The surface our binder covers is a stretch of beta strands and their adjoining loops, with hydrophobic side chains lying among polar and charged ones. It belongs to a Ysc84 actin-binding domain-containing protein from Gimesia sp., and the binder is a nanobody. All the structures and binding effects here are computed predictions, not measurements.

Here is the target: MPDKNTELWDSVCETDPNYTTTVNQRGGFTAIGAQYQVKCATEKFGPYGLGFGVRNETFKFVMEDRMVVYQAELYYKLKGEKGTLPIHSSATTSYGSRIDDDCIKKVATDAFTKGLSKLGFNADVFMGKFDDNKYVSTLESKYGVSNARKITTKGKNSTPSSSPSLDI

And here is the starting nanobody: QVQLQESGGGLVQAGGSLRLSCAASGSISSDDIMGWYRQAPGKQRELVAAIDGDGSTFYANSVKGRFTISRDNAANTVYLQMNSLKPEDTAVYYCNVVKNLGVTNLYNYWGQGTQVTVSS

Predicted complex (target, then binder):
């Protein structure tokens, strides 16, 4: 049954644009909130640490410590079954001439995000659909947002006052 | 086991260019990290450039802006484009691959080296 094989994917692949932001620091970039991704997984699998999580984490420094390799295992429970998949990421330990003191957090977060995307979470973003303004406008109508990629969520004729700012 | 074969070295005048290649005998995946080292006579071996599977790169300050590392995973090959060569770049250049073989294992593989000589 094709629909059974994509059931998880189809249920988690759509991203609520209220939880995407454009970060204007350092010339700006688009971010998906890390807590939103954890919440989506929590809704599907149960609490972090019980329904899903990450284990067997290792950080290895290679190439004269100029690269860090992160390796771990993402686990999850779905409908009484247990699943696992390997996750990994790597990054430079510097950018330009400066030490990147966030490189550990970067590789762990990246590996987790990519692991969830293999299960379908936020797949529309990772498949490039957020580059299509018509697609994003459709989501904004569905979820009730305006300018969601840059600021907190608001109604069309009001200034946002209660929407959270989201980071990755 | 992975075996690495460098090519593309030689003699070149200062200001010239060379492109080094390193072919691997086994599959290279997006989990692997690849790099180039060099060793001049009487000096310690030093990292020149490195690249991960997502394309993030590191360059030694002495080569930044002049050298470009790239990889072709389908061809199991890493490249080093060396432009604006200086006599100080004279060295044996070694290919290095760090293979990620699972959640707990990383393995280093080295090539035999290729000589680059830059005349003044």
């Amino acid at each position: 049954m094709p629909d059974k094989n994509t059931e998880l994917w189809d249920s988690v692949c759509e991203t609520d644009p209220n939880y995407t932001t454009t970060v204007n620091q350092r010339g700006g970039f688009t971010a998906i909130g890390a807590q939103y991704q954890v919440k989506c997984a929590t809704e599907k699998f149960g609490p972090y640490g019980l329904g899903f999580g990450v284990r067997n984490e290792t950080f290895k420094f290679v190439m004269e410590d100029r690269m860090v390799v992160y390796q771990a295992e993402l686990y999850y429970k779905l409908k009484g079954e247990k699943g696992t998949l390997p996750i990994h990421s790597s990054a430079t330990t510097s950018y330009g001439s400066r030490i990147d003191d966030d490189c550990i957090k970067k590789v762990a977060t990246d590996a987790f995000t990519k692991g969830l995307s293999k299960l379908g979470f936020n797949a529309d973003v990772f498949m490039g659909k957020f580059d299509d303004n018509k697609y994003v406008s459709t989501l904004e109508s569905k979820y009730g947002v305006s300018n969601a990629r840059k600021i907190t969520t608001k109604g069309k004729n009001s200034t946002p006052s209660s929407s959270p700012s989201l980071d990755i | 086991q992975v075996q690495l074969q460098e090519s593309g070295g030689g003699l070149v005048q200062a200001g010239g260019s060379l492109r080094l290649s390193c072919a691997a005998s086994g599959s290279i995946s997006s989990d692997d990290i690849m790099g180039w080292y060099r060793q001049a006579p009487g000096k310690q071996r030093e990292l020149v450039a490195a690249i991960d599977g997502d394309g993030s790169t590191f360059y030694a300050n002495s080569v930044k802006g002049r050298f470009t590392i790239s990889r072709d995973n389908a061809a199991n090959t890493v490249y080093l484009q060396m432009n604006s060569l200086k006599p100080e770049d004279t060295a044996v250049y070694y290919c290095n691959v760090v293979k990620n073989l699972g959640v707990t294992n990383l393995y280093n593989y080295w090539g035999q080296g290729t000589q680059v000589t830059v005349s003044s």

We begin in the binder's CDR2 loop, with Phe58 to Glu. Predicted affinity is greatly reduced. The phenylalanine rests against the target's Arg66, and although glutamate might seem a natural partner for arginine, the mutant has no reliable placement on the target. Lost packing may contribute, but there are no new contacts to explain the result, and we keep the starting design.

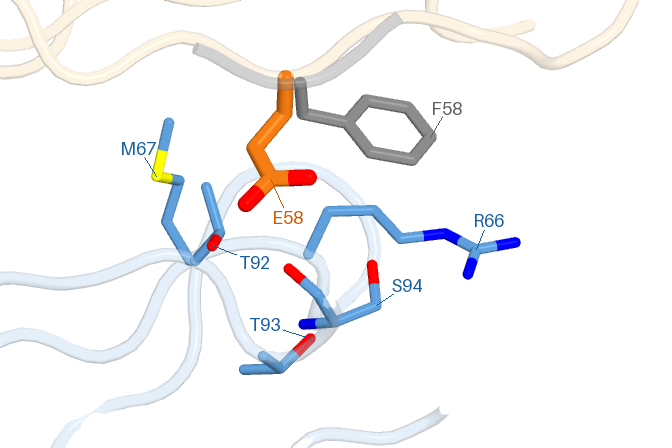
Phe58 to Glu, overlaid on the earlier pose, with the old side chain gray, the new one orange, and target residues including Arg66 and Met67 blue. In every panel, a dashed line is a polar contact in that particular model; the discussion ignores those that don't recur across predictions.

The next mutant combines Thr57 to Leu with Phe58 to Arg. Modelled binding is severely impaired, and we set it aside. Thr57 only grazes the target's Met67 and Thr92, while Phe58 lies on its Arg66; after the mutations, no dependable pose emerges. Repulsion between two arginines is plausible, but we cannot separate the two changes.

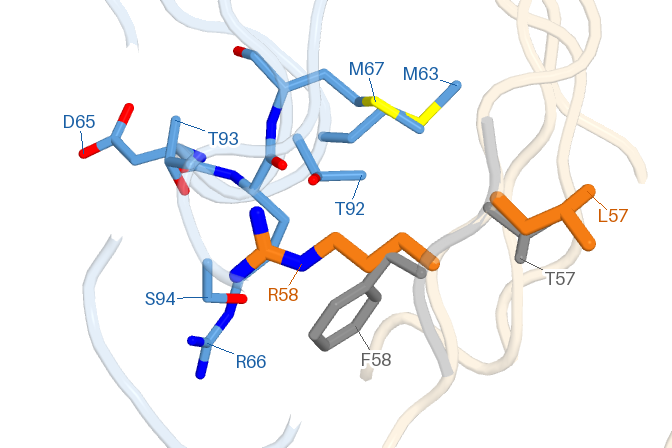
Thr57 to Leu and Phe58 to Arg, overlaid on the earlier pose beside target Arg66, Met67 and Thr92.

Over in CDR3, we take Gly102 to Gln with Leu106 to Asp. In the prediction the pair seems binding-neutral. The binder loses Leu106's packing on target Lys60 and Val69, along with backbone hydrogen bonds from Gly102 to target Gln71 and from Thr104 to target Lys60. Its Asn100 now bonds to Gln71 through the backbone and leans on target His88, which may compensate. We stay with the starting design.

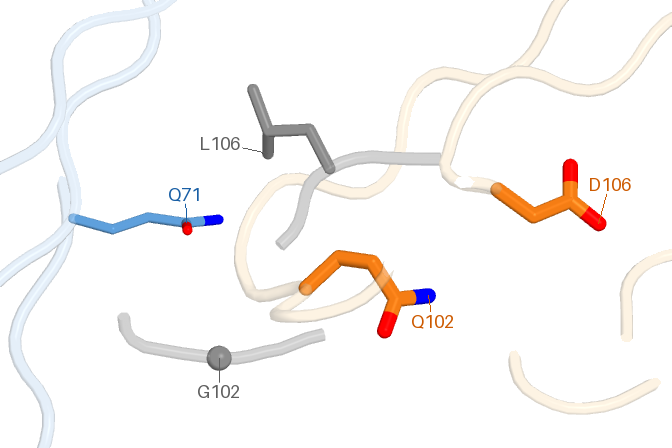
Gly102 to Gln and Leu106 to Asp with target Gln71, the old binder overlaid on the new pose.

Now consider Ile33 to Leu, in CDR1, with Phe58 to Tyr. Put simply, this binder is expected to stick more tightly. Residue 33 stays against the target's Met63 and Met67 and trades its Val69 for Ser90, while tyrosine keeps a ring on target Arg66. Elsewhere, the binder's Asp31 gains a salt bridge to target Lys114, and its Tyr37 and Ala50 lose contact with Met63. Neither mutation can take the credit alone, and both enter the best design so far.

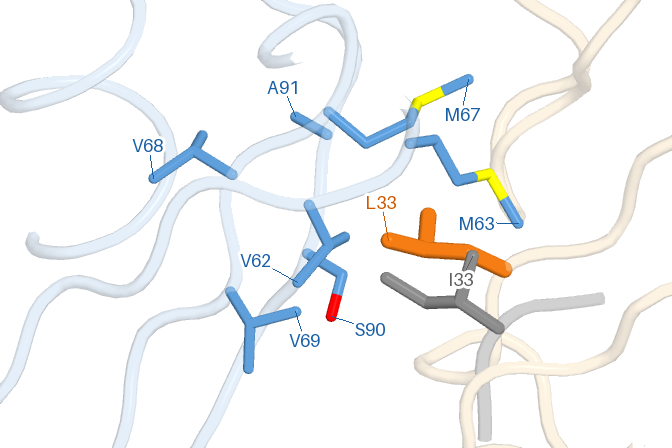
Ile33 to Leu among target Met63, Met67, Val69 and Ser90.

On that background comes Asp52 to Leu, in CDR2. It is a computed improvement on the best design so far. The aspartate touches target Ala91 and Thr92 and hydrogen-bonds to the latter's backbone; leucine instead nestles against target Met67, Ser90 and Ala91. Burying a charge is costly, so a hydrophobic side chain probably suits this spot better. The binder's Tyr58 also gains a hydrogen bond to target Arg66 and its Leu33 reaches target Val69, though Asp31 loses its salt bridge. We carry Leu52 forward.

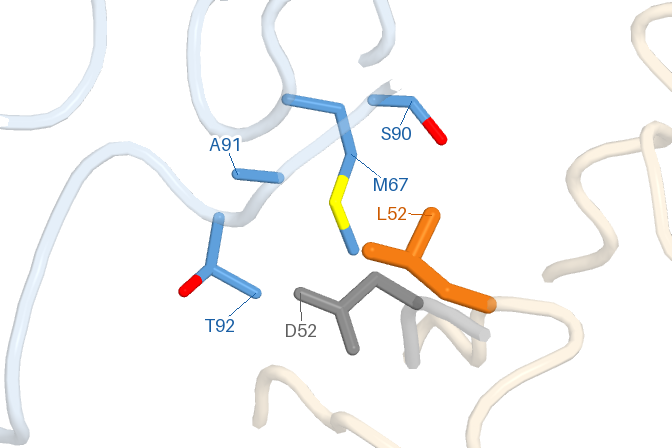
Asp52 to Leu beside target Met67, Ser90, Ala91 and Thr92.

Back in CDR3, we have Asn100 to Ile. Predicted affinity improves. Asparagine hydrogen-bonds to the target's Gln71 and touches its His88. Isoleucine gives up that bond but packs against both residues and against target Val69, suggesting that nonpolar coverage of the right shape is worth more here than the polar contact. Ile100 joins the best design so far.

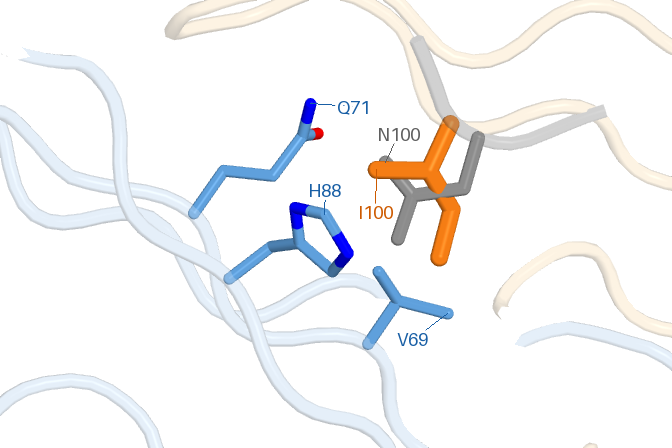
Asn100 to Ile with target Val69, Gln71 and His88.

Next, Asp31 to Asn in CDR1 is paired with Asn105 to Tyr in CDR3. The model shows greatly impaired binding. Beforehand, Asp31 hydrogen-bonds to target His88, and the backbone of Asn105 to target Gln71. The mutant sits differently, with Asn31 on target Tyr95 and Tyr105 against a patch around target Thr20 and Ile32. Those new contacts apparently do not replace the original interface, and we keep neither mutation.

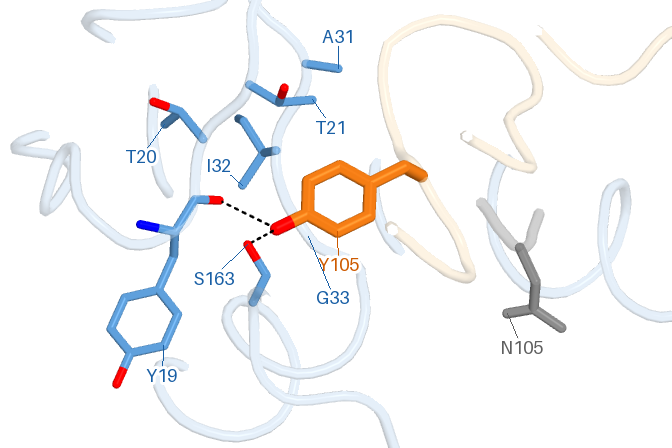
Asn105 to Tyr near target Tyr19, Thr20 and Ile32, the old binder overlaid on the new pose.

What about returning Leu33 to Ile, together with Thr104 to Asn in CDR3? Computed binding seems much the same. Isoleucine holds the target's Met63 and Met67 but lets go of its Val69. Asn104 touches target Thr58 and bonds to target Lys60 through its side chain, where threonine uses its backbone. These look like small exchanges, and Leu33 and Thr104 stay.

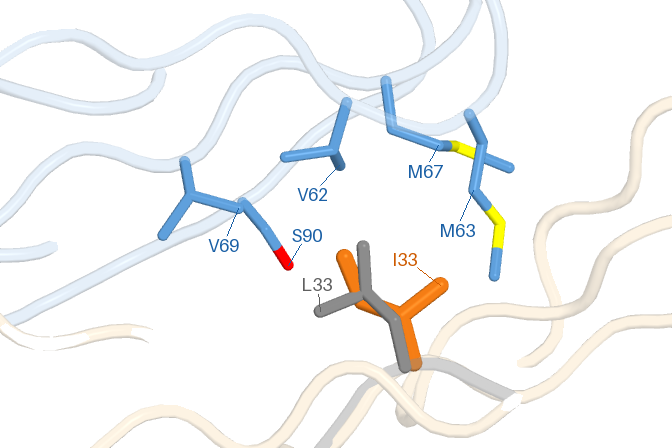
Leu33 to Ile beside target Met63, Met67 and Val69.

Now take Tyr58 to Arg with Asn105 to Ile. In plain terms, the binder is predicted to stick far less tightly. Tyr58 packs and hydrogen-bonds with target Arg66, and Asn105's backbone bonds to target Gln71, whereas the mutant cannot be placed with confidence. Like charges facing each other are again a suspect, though the isoleucine could also be responsible. Both are dropped.

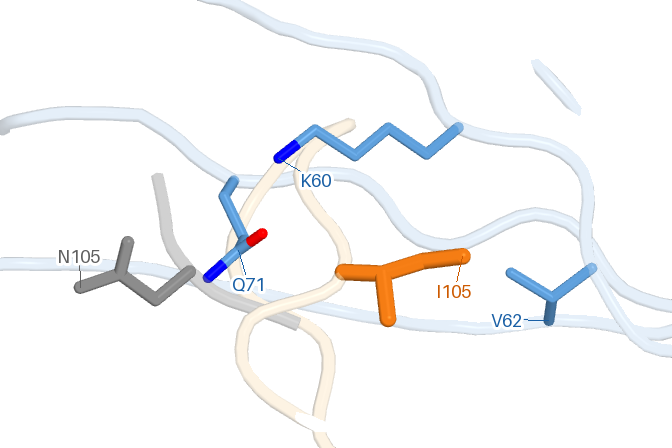
Asn105 to Ile, overlaid on the earlier pose near target Lys60, Val62 and Gln71.

Then comes Thr104 to Tyr on its own. The prediction is essentially no change from the best design so far. Tyrosine adds packing and a hydrogen bond to target Asn56, while the backbone bond to target Lys60 persists. Extra contacts at this position seem to be worth little, so we retain threonine.

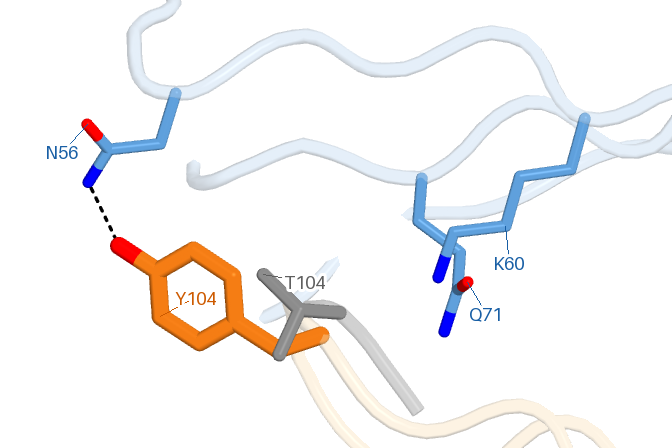
Thr104 to Tyr with target Asn56, Lys60 and Gln71.

We turn to Ile100 to Leu. Predicted affinity is reduced. Leucine still meets the target's Val69 and His88, but loses the packing on its Gln71. The two side chains have the same size and similar hydrophobicity, so the likely difference is shape, with isoleucine branching closer to the backbone. Ile100 stays.

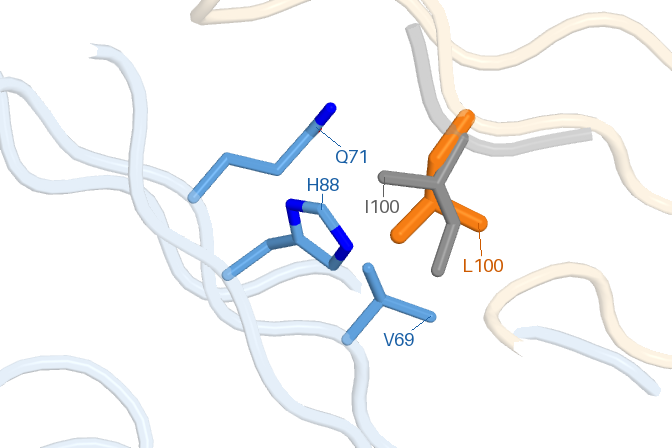
Ile100 to Leu with target Val69, Gln71 and His88.

Next door in the binder is Leu101 to Asp. Modelled binding is about unaltered. Either side chain only brushes target Gln71, which is probably why such a sharp change in chemistry matters so little. We do not adopt it.

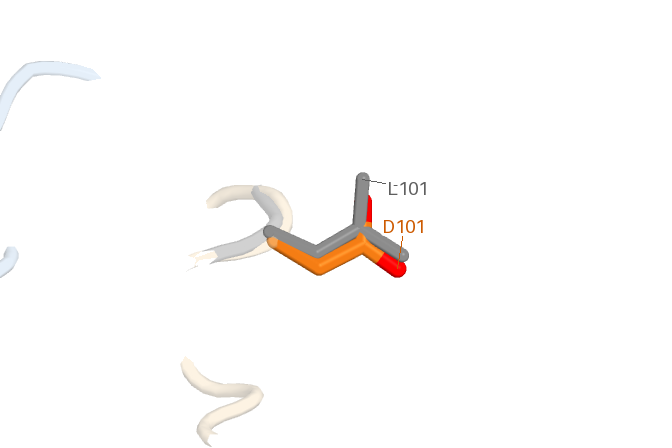
Leu101 to Asp, with no target residue near enough to be drawn.

Now we try Tyr58 to Asp. By prediction, this seems binding-neutral. Aspartate still packs against target Arg66, and a salt bridge replaces the tyrosine's hydrogen bond. The backbone of binder Tyr59 also bonds to that arginine, although binder Lys64 brings a like charge close. So a ring is not essential in this design. The contrast with glutamate could reflect side-chain length or the different background; the contacts do not settle it. We keep Tyr58.

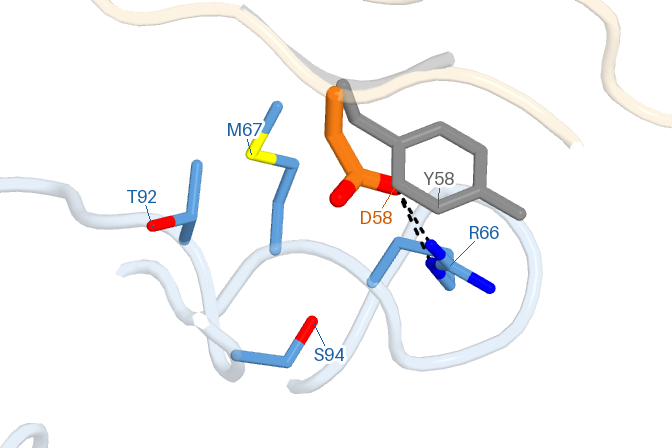
Tyr58 to Asp beside target Arg66, Met67, Thr92 and Ser94.

In CDR1, we have Gly35 to Glu. Simply put, we expect this binder to stick much less tightly. Glycine lies just within reach of target Met63, and the mutant finds no convincing pose. There is probably little room for a long, charged side chain beside that hydrophobic residue, though the nanobody's own fold could also suffer. Glycine remains.

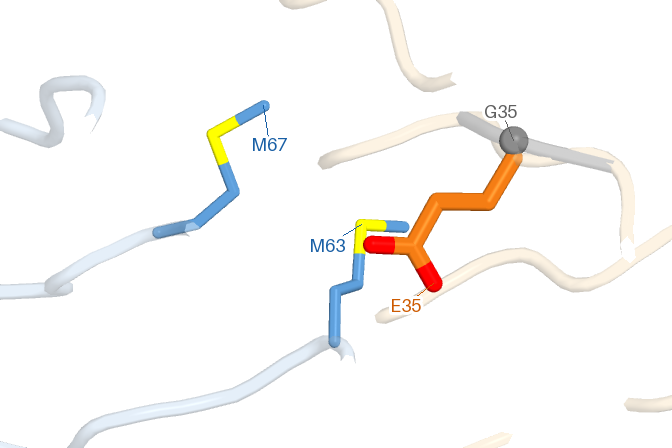
Gly35 to Glu, overlaid on the earlier pose near target Met63 and Met67.

Another mutant combines Thr104 to Asn with Asn105 to Asp. It computes as roughly level with the best design so far. The backbone bonds to target Lys60 and Gln71 both survive, and Asn104 adds a side-chain bond to Lys60 and a contact with target Thr58. This stretch seems to hold on mainly through its backbone. Neither mutation is carried forward.

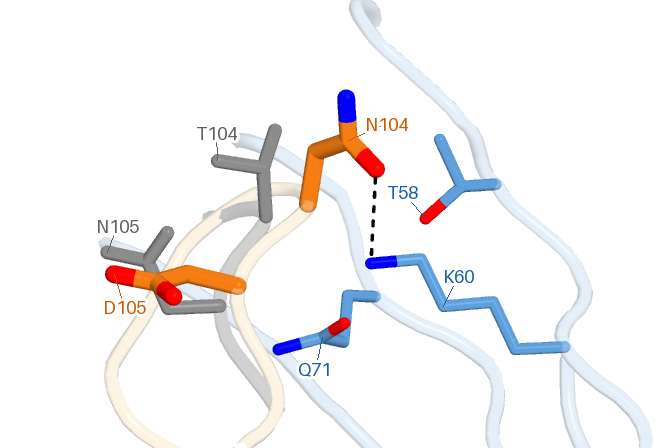
Thr104 to Asn and Asn105 to Asp with target Thr58, Lys60 and Gln71.

In the same loop, take Asn105 to Ile with Leu106 to Arg. Predicted affinity falls steeply, and we discard the pair. The binder shifts, losing its backbone bonds to target Gln71 and Lys60. Where Leu106 lies on target Lys60 and Val69, arginine merely skims target Ser165 and Leu166. A positive charge near Lys60 may be unwelcome, but Ile105 has now appeared in two badly weakened mutants, so the blame is uncertain.

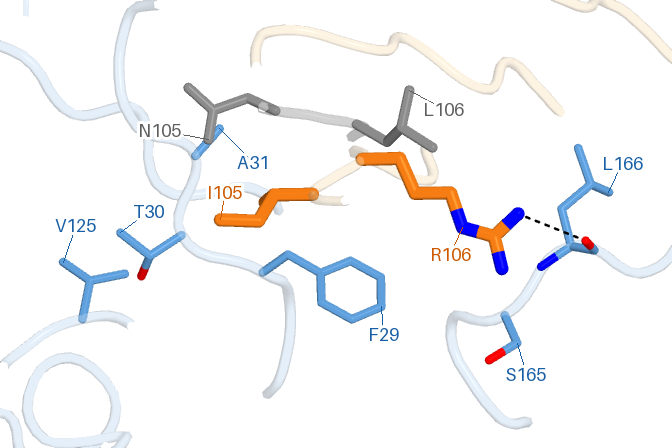
Asn105 to Ile and Leu106 to Arg with target Phe29, Ser165 and Leu166, the old binder overlaid on the new pose.

We return to CDR1 for Leu33 to Val. The model leaves binding about where it is. The smaller side chain keeps the target's Met63 and Met67 and loses its Val69, while binder Asp31 gains hydrogen bonds to target Ser90. Covering the two methionines appears to be this position's main job. Leu33 stays.

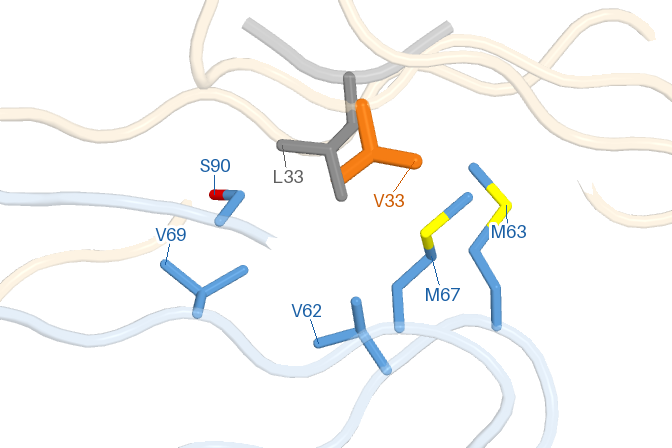
Leu33 to Val among target Met63, Met67, Val69 and Ser90.

The best design overall therefore carries Ile33 to Leu, Asp52 to Leu, Phe58 to Tyr and Asn100 to Ile. It is predicted to bind far better than the start, with a confidently modelled interface.

Here is its sequence: QVQLQESGGGLVQAGGSLRLSCAASGSISSDDLMGWYRQAPGKQRELVAAILGDGSTYYANSVKGRFTISRDNAANTVYLQMNSLKPEDTAVYYCNVVKILGVTNLYNYWGQGTQVTVSS

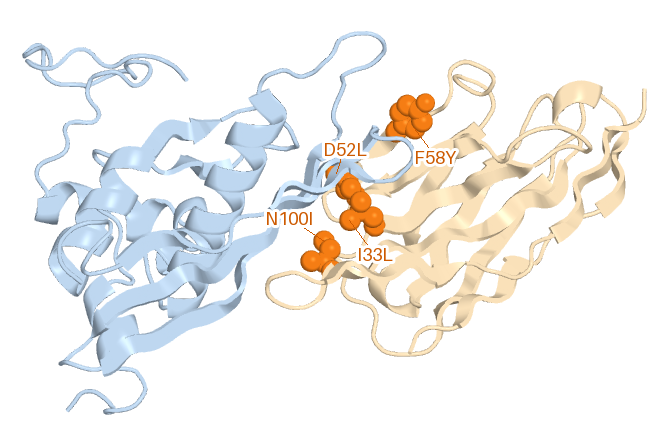
The whole final complex, with the target pale blue, the binder pale orange and the side chains that differ from the start as orange spheres.

So what does this target want from a binder? The predictions favor hydrophobic cover for its methionines and the neighboring strands. That means leucine at binder position 52, an aliphatic side chain at 33, where leucine, isoleucine and valine all seem to serve, and isoleucine in preference to leucine or asparagine at 100, against target Val69, Gln71 and His88. Binder position 58 should partner target Arg66, which tyrosine and aspartate do about equally well. The favored pose also keeps binder Asp31 on His88 and the CDR3 backbone bonded to target Lys60 and Gln71, with freedom in the side chains at binder positions 101 and 104.

The predictions argue against glutamate in place of the binder's Gly35 and, at least in the starting design, at 58. Arginine at 58 or 106 and isoleucine or tyrosine at 105 also look risky, though we have seen those only alongside a second mutation.